# Designing a minibinder against a Xanthomonas winged helix-turn-helix domain-containing protein

Target sequence: MKLSRQANLIVDHLYNNQHITSWQAEGVYRVRRLASRITELNRAGYDIRKERCEDATGQSYTRYSFTRAQKRRSTPVHPQTPEQPRFLLDRLIDLYRTYCAKELGLGGDDLDTETEDFRRFLQEAK

Starting binder, 65 residues: SEEDIFDLSDRERLIIILDAFKKKGKMSPKSKKALEKLYDLIEEEFGEEKAEKFMYRIFRRIKRR

Folding the sequences together gives this model.
Amino acid sequence: MKLSRQANLIVDHLYNNQHITSWQAEGVYRVRRLASRITELNRAGYDIRKERCEDATGQSYTRYSFTRAQKRRSTPVHPQTPEQPRFLLDRLIDLYRTYCAKELGLGGDDLDTETEDFRRFLQEAK
Amino acid sequence: SEEDIFDLSDRERLIIILDAFKKKGKMSPKSKKALEKLYDLIEEEFGEEKAEKFMYRIFRRIKRR
Repeated sequence: MKLSRQANLIVDHLYNNQHITSWQAEGVYRVRRLASRITELNRAGYDIRKERCEDATGQSYTRYSFTRAQKRRSTPVHPQTPEQPRFLLDRLIDLYRTYCAKELGLGGDDLDTETEDFRRFLQEAK
Repeated sequence: SEEDIFDLSDRERLIIILDAFKKKGKMSPKSKKALEKLYDLIEEEFGEEKAEKFMYRIFRRIKRR
């Protein structure tokens, strides 16, 4: 699974430094949504600790660091095993179809059309 | 929450929007849970950009109601 370019910048930072905060990510790397990049890294299997801290004025903030186990490895500690894409596609389509039927009240041709539109949406290159 | 708003993930921001729709009566708790699950699966398989596009398609549909 490929990481975004911003996520790779955060990986490099965490290997070379003790932690990262949102102001460091934005100021140094122009990464404006650090927590999104951390979520991406967690899903890739990186072992990241999240700490709530308090500054001298009493305001709370969050910092992220690699665990000791992650620092010892050049790869994720818990690498993900990807599922087959076609199995996931059918599962997604079934979940969406169920949502449309039960929560949006779609049935018949409208439900079939919406389901097919969703399949096309998932299969688009973008 | 005590979380710094500036440090919210894209997922967390979208869930806050879903919670706002729920509080306005435009979304049931079951709908919110189903959409969160769909977002996570789409993001895992097709990436964050695709998952965000999916959620904005849903937001437009909810707004029309």

The site lies mainly on the target's C-terminal helices, where Leu88, Leu92, Leu95, Tyr96, Tyr99, Phe118, Phe121 and Leu122 form a largely hydrophobic surface bordered by Glu103 and Glu114. The starting binder covers it with helices 2 and 3, while its N-terminal region lies near target Arg33, Ser36 and Arg52.

All structures and outcomes here come from computation, not experiment. Each variant makes swaps in the binder and is compared with the baseline, the best design up to that point.

## 1. D4F + D7G + E49K

Predicted affinity is essentially unchanged, and the baseline stays. Binder Asp4 and Asp7 only graze the target, their replacements make no lasting contact, and position 49 makes none with either charge.

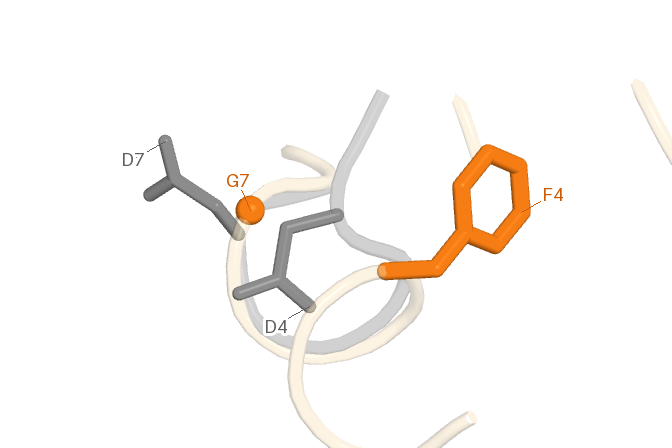
D7G and D4F with the old binder overlaid on the new pose, old side chains gray and new ones orange; target residues, blue elsewhere, are too distant to appear. Here and below, any dashes link polar atoms that lie close in one sampled model; a bond that most other predictions lack is treated as absent in the text.

## 2. E44I + F54Y

The predicted effect is strongly negative, with no reliable binding pose. In the baseline, binder Glu44 is peripheral, while Phe54 sits among target Tyr96, Phe118 and Phe121. Burying a hydroxyl there may be costly, though neither swap is tested alone.

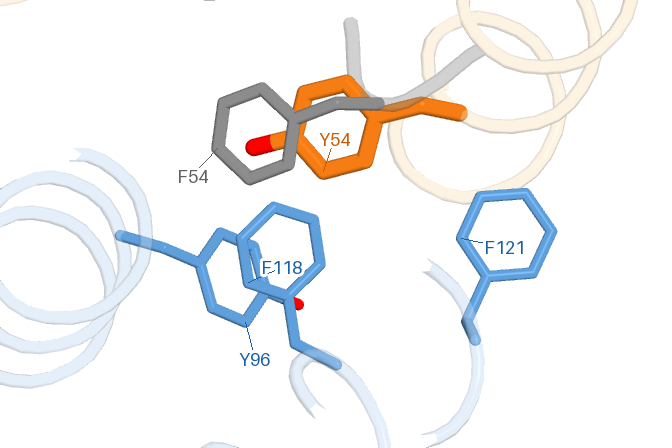
F54Y with target Tyr96, Phe118 and Phe121.

## 3. S31D + K37L + F46R

Predicted affinity is much lower, and the binder's placement becomes uncertain. Binder Ser31 normally hydrogen-bonds to target Glu103, which aspartate could repel. F46R puts a charge where a ring meets target Leu92 and Leu122. Either could outweigh any relief from removing binder Lys37 beside target Arg91.

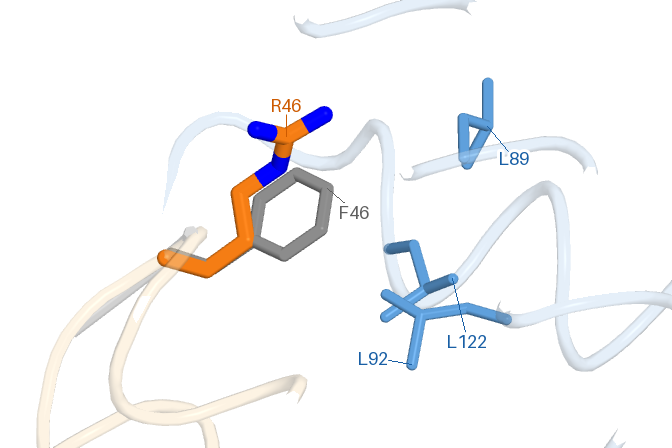
F46R overlaid on the earlier pose, with target Leu89, Leu92 and Leu122.

## 4. S9I + R57V + R61W

This variant has far lower predicted affinity and no dependable pose. In the baseline, binder Ser9 touches target Ala35 and Ser36, Arg57 lies against target Phe121, and Arg61 forms a salt bridge with target Glu114. Losing that charge pair is one plausible cause.

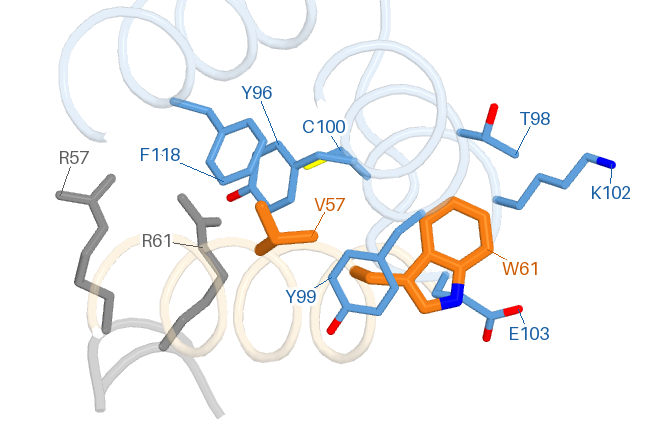
R61W and R57V overlaid on the earlier pose, near target Tyr96, Tyr99, Glu103 and Phe118.

## 5. L35F + E45Q + F54R

The predicted effect is large and negative, leaving the pose unresolved. Arginine seems a poor match for the aromatic cluster around binder Phe54. Binder Leu35 and Glu45 contact target Tyr99 and Leu88 respectively, so their swaps may also contribute.

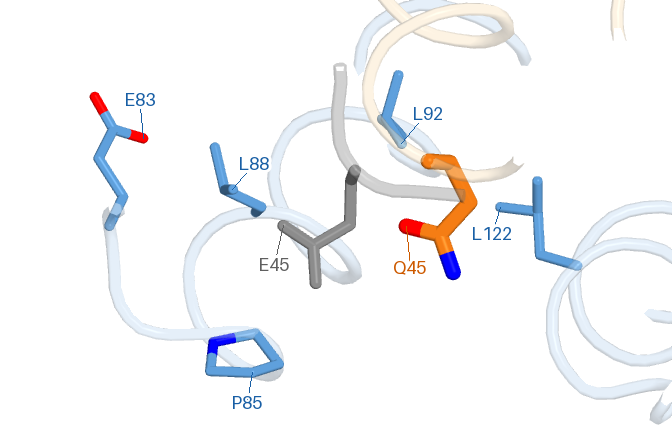
E45Q overlaid on the earlier pose, near target Pro85, Leu88 and Leu92.

## 6. E2A + L8I + L41F

Predicted affinity is far lower. Binder Phe41 meets target Leu92 as leucine did, and positions 2 and 8 make no stable contact. The pose shifts, and binder Lys50 trades a hydrogen bond to the backbone of target Lys126 for contact with Leu122. These modest changes do not readily explain the loss.

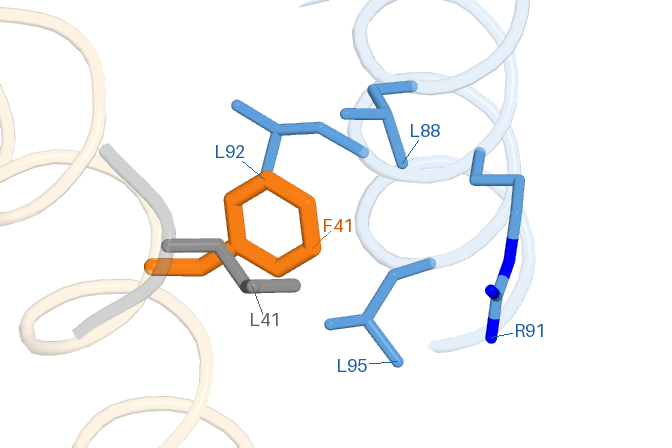
L41F with target Leu88, Arg91, Leu92 and Leu95.

## 7. F6W + R13K + R57V

Together these have a strongly negative predicted effect, and no trustworthy pose emerges. In the baseline, binder Phe6 only brushes target Ser22, and R13K preserves a positive charge near target Arg33. R57V, shared with variant 4, may leave target Phe121 uncovered, but neither variant isolates it.

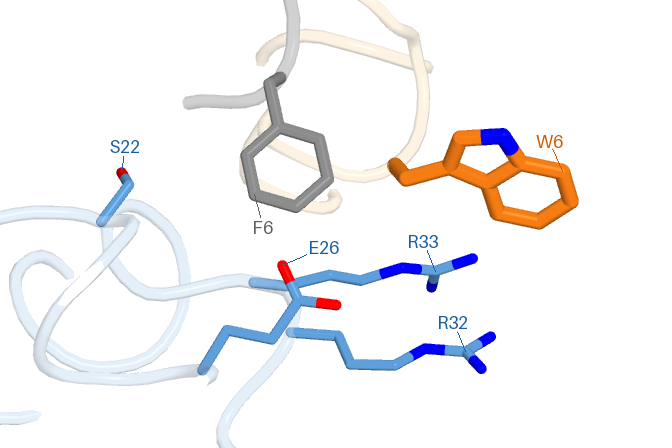
F6W overlaid on the earlier pose, with target Ser22, Glu26, Arg32 and Arg33.

## 8. K37R + I42M

Predicted affinity is much lower, with no clear pose, although both swaps are chemically mild. Binder Ile42 fits against target Leu92, Phe118 and Leu122, where flexible methionine may fit less well. K37R keeps a like charge beside target Arg91.

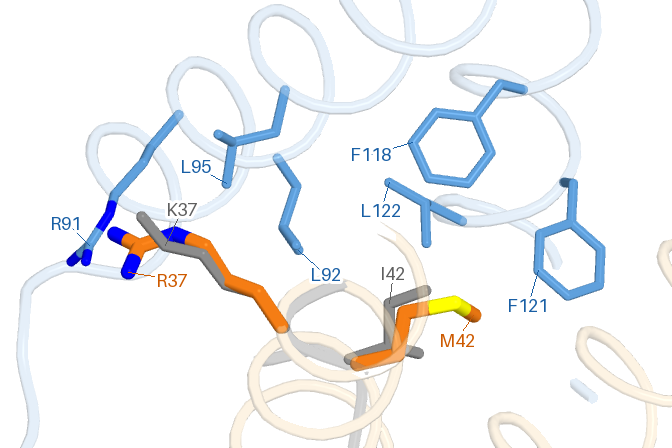
I42M and K37R overlaid on the earlier pose, near target Arg91, Leu92, Phe118 and Leu122.

## 9. E3K + S31Y + L38Q

The predicted effect is sharply negative, and the binder cannot be placed reliably. Each swap threatens a contact: binder Glu3 pairs with target Arg52, Ser31 hydrogen-bonds to target Glu103, and Leu38 offers a nonpolar surface to target Leu95 and Tyr96.

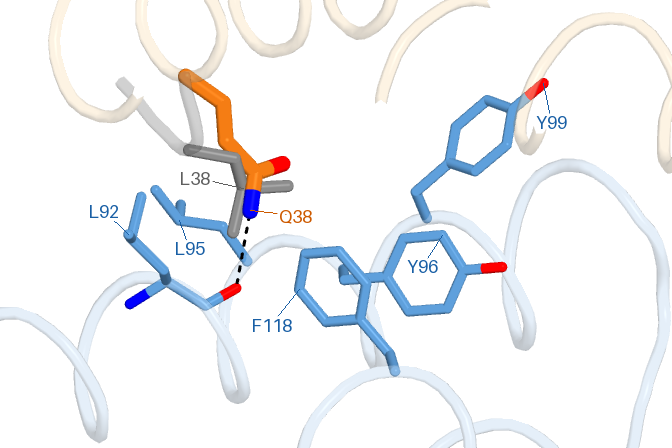
L38Q with target Leu92, Leu95, Tyr96, Tyr99 and Phe118.

## 10. D7G + K30R + E45I

Predicted affinity is higher, and this variant becomes the baseline. Binder Arg30 forms a salt bridge with target Glu103, which lysine hardly reached. Binder Ile45 keeps glutamate's contact with target Leu88 and adds Gln84 and Leu92, plausibly because a nonpolar side chain suits those leucines. Binder Gly7 makes no stable contact, and a shift in pose brings Phe46 against target Leu89.

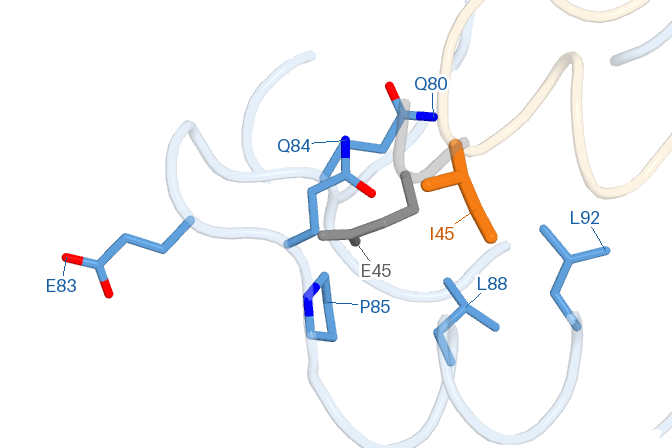
E45I with target Gln84, Pro85, Leu88 and Leu92.

## 11. R11Q + I42F + I58V

Against the new baseline, predicted affinity is far lower and the pose is uncertain. Binder Arg11 and Ile58 have little or no target contact, which points tentatively to I42F. A ring could crowd target Leu92 and Phe118, consistent with the shape preference suggested by variant 8.

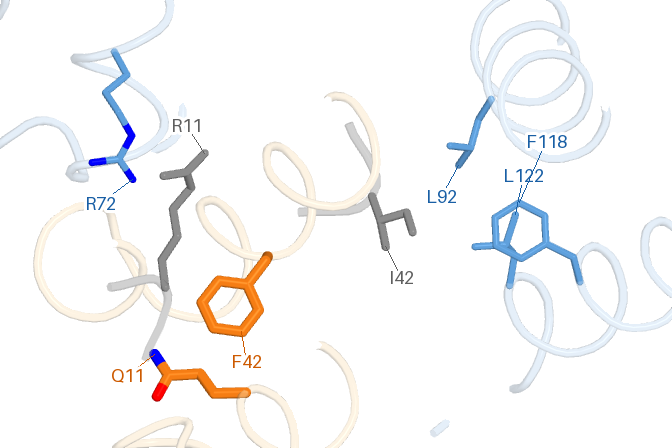
I42F and R11Q overlaid on the earlier pose, with target Arg72, Leu92, Phe118 and Leu122.

## 12. E44F + I58E

The predicted effect is positive, and both swaps carry forward. Where binder Glu44 had no lasting contact, Phe44 reaches target His13, Val28, Tyr29 and Leu88, apparently extending the hydrophobic interface. Binder Glu58 replaces a glancing contact with a hydrogen bond to target Tyr99. In the shifted pose, binder Arg57 also hydrogen-bonds to target Tyr96.

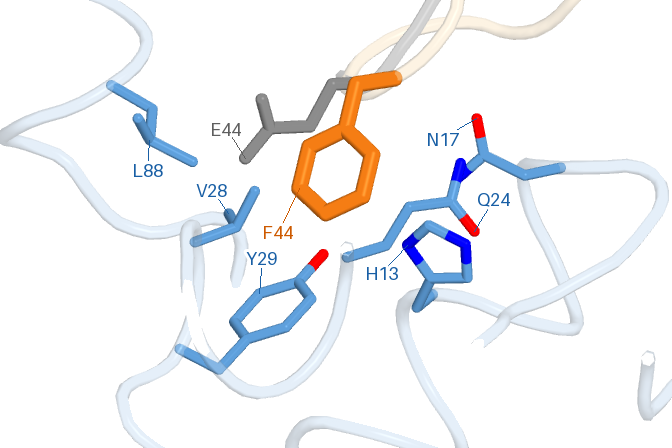
E44F with target His13, Val28, Tyr29 and Leu88.

## 13. I16V + L38I + K50V

The predicted effect is neutral, so the baseline stands. Binder Ile38 keeps leucine's contacts with target Leu95, Tyr96 and Tyr99, and position 16 stays off the interface. Binder Val50 gives up lysine's hydrogen bonds to the backbone of target Phe121 and Glu124 but gains contact with Ala125, perhaps an even trade.

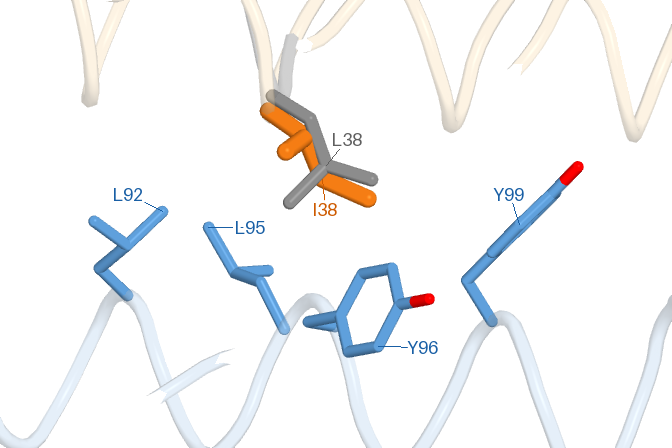
L38I with target Leu92, Leu95, Tyr96 and Tyr99.

## 14. D10V + L14F + K50V

This combination has higher predicted affinity and becomes the baseline. Binder Val50 now rests against target Ala125 and Lys126, while binder Phe46 gains contact with Lys126 and Lys53 with Ala125. Binder positions 10 and 14 make no stable target contact but may influence helix packing. Since K50V also appears in neutral variant 13, it cannot take the credit alone.

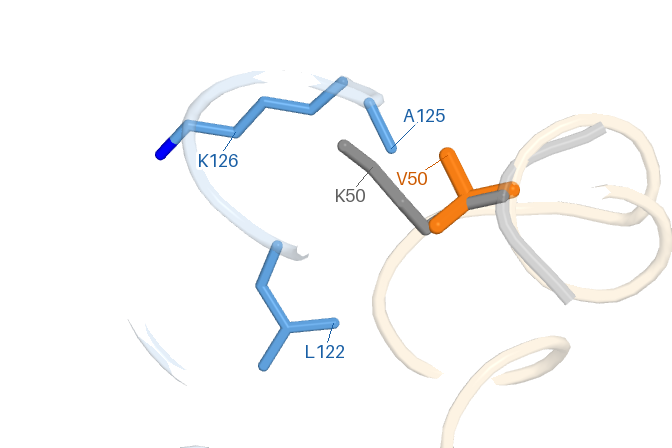
K50V with target Leu122, Ala125 and Lys126.

## 15. I45V + F46A

Predicted affinity is much lower. Binder Val45 loses target Leu88 and Leu92 and only skims Gln84. Binder Ala46 loses the ring's contacts with target Leu89, Leu122 and Lys126. The smaller side chains probably leave this hydrophobic patch underfilled.

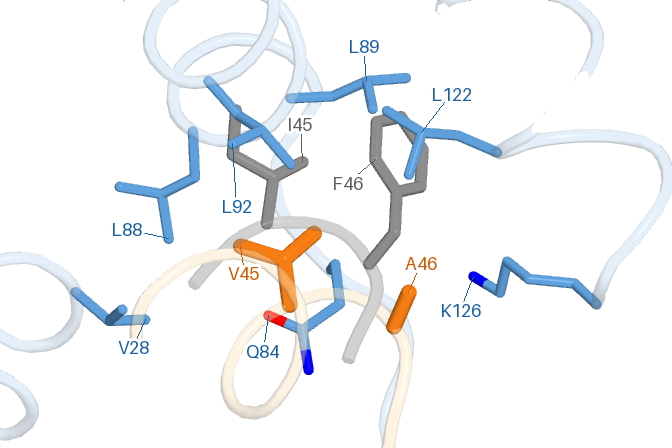
I45V and F46A with target Gln84, Leu88, Leu89, Leu92 and Leu122.

## 16. L35F + I45L + F46L

The swaps have a strongly negative predicted effect. Binder Phe35 retains target Tyr99, and Leu45 retains target Leu88 and Leu92 but not Gln84. Binder Leu46 reaches only target Leu89, and Val50 and Lys53 lose contacts at the target's C-terminus. Hydrophobicity alone seems insufficient without matching size and shape.

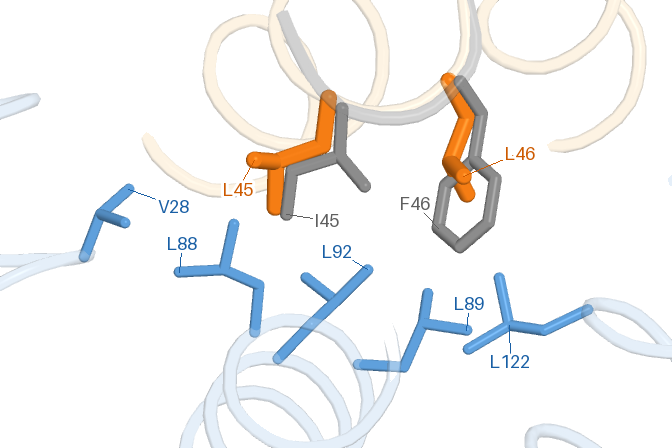
F46L and I45L with target Val28, Leu88, Leu89, Leu92 and Leu122.

## 17. L38F + L41W

Predicted affinity comes out far lower, even though both side chains touch more of the target. Binder Phe38 adds target Leu92, and Trp41 adds target Thr75, Leu88 and Leu95. Their bulk may displace the helices, since binder Ser31, Val50 and Lys53 all lose packing contacts.

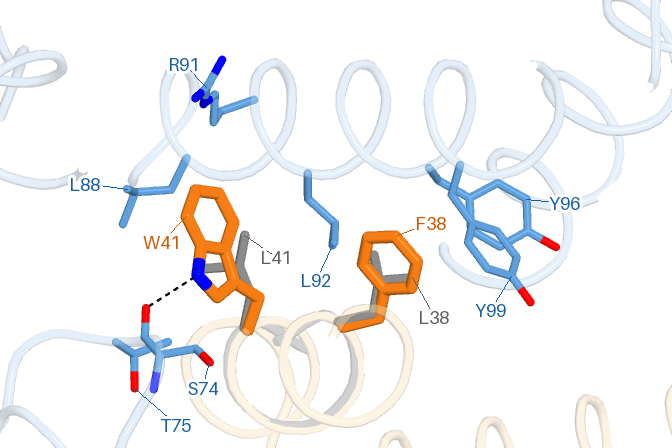
L41W and L38F with target Thr75, Leu88, Arg91, Leu92, Tyr96 and Tyr99.

## 18. F6P + L38I + E52R

Predicted affinity stays about level, and the baseline is kept. Binder Ile38 again preserves the contacts with target Leu95, Tyr96 and Tyr99. Binder positions 6 and 52 have no lasting contact before or after.

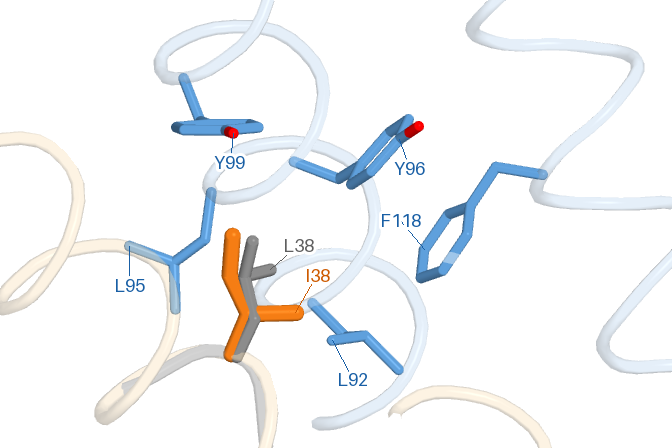
L38I with target Leu92, Leu95, Tyr96, Tyr99 and Phe118.

## The resulting design

The best design overall is variant 14: SEEDIFGLSVRERFIIILDAFKKKGKMSPRSKKALEKLYDLIEFIFGEEVAEKFMYREFRRIKRR

It carries D7G + D10V + L14F + K30R + E44F + E45I + K50V + I58E. Its predicted affinity is far higher than the starting binder's, and its interface is confidently modelled.

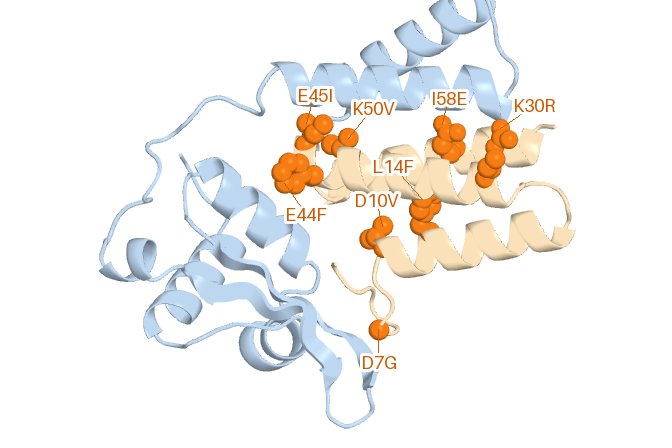
The final complex, with the target pale blue, the binder pale orange and side chains that differ from the start as orange spheres.

## What this target wants from a binder

The predictions favor a closely fitted hydrophobic face on binder helices 2 and 3. Leu35, Leu38, Leu41 and Ile42 cover target Leu92, Leu95, Tyr96, Tyr99 and Phe118, with isoleucine tolerated at 38. Binder Phe54 meets the target's aromatic cluster. At one end, binder Phe44, Ile45 and Phe46 cover target Leu88, Leu89 and Leu122, while the small Val50 meets target Ala125 and Lys126.

At the acidic border, the predictions favor hydrogen-bond donors and positive charge: binder Arg30 and Ser31 for target Glu103, and Arg57 and Arg61 for target Glu114 and nearby Tyr96.

Because swaps come in groups, what to avoid is an inference. The predictions disfavor added polarity at binder positions 38, 46 and 54, smaller side chains at 45 and 46, aromatic rings at 35, 38, 41 and 42, methionine at 42, and replacement of Ser31, Arg57 or Arg61. Added hydrophobic surface appears most useful at the rim, around 44 and 45, while the centre favors side chains of the size it already has.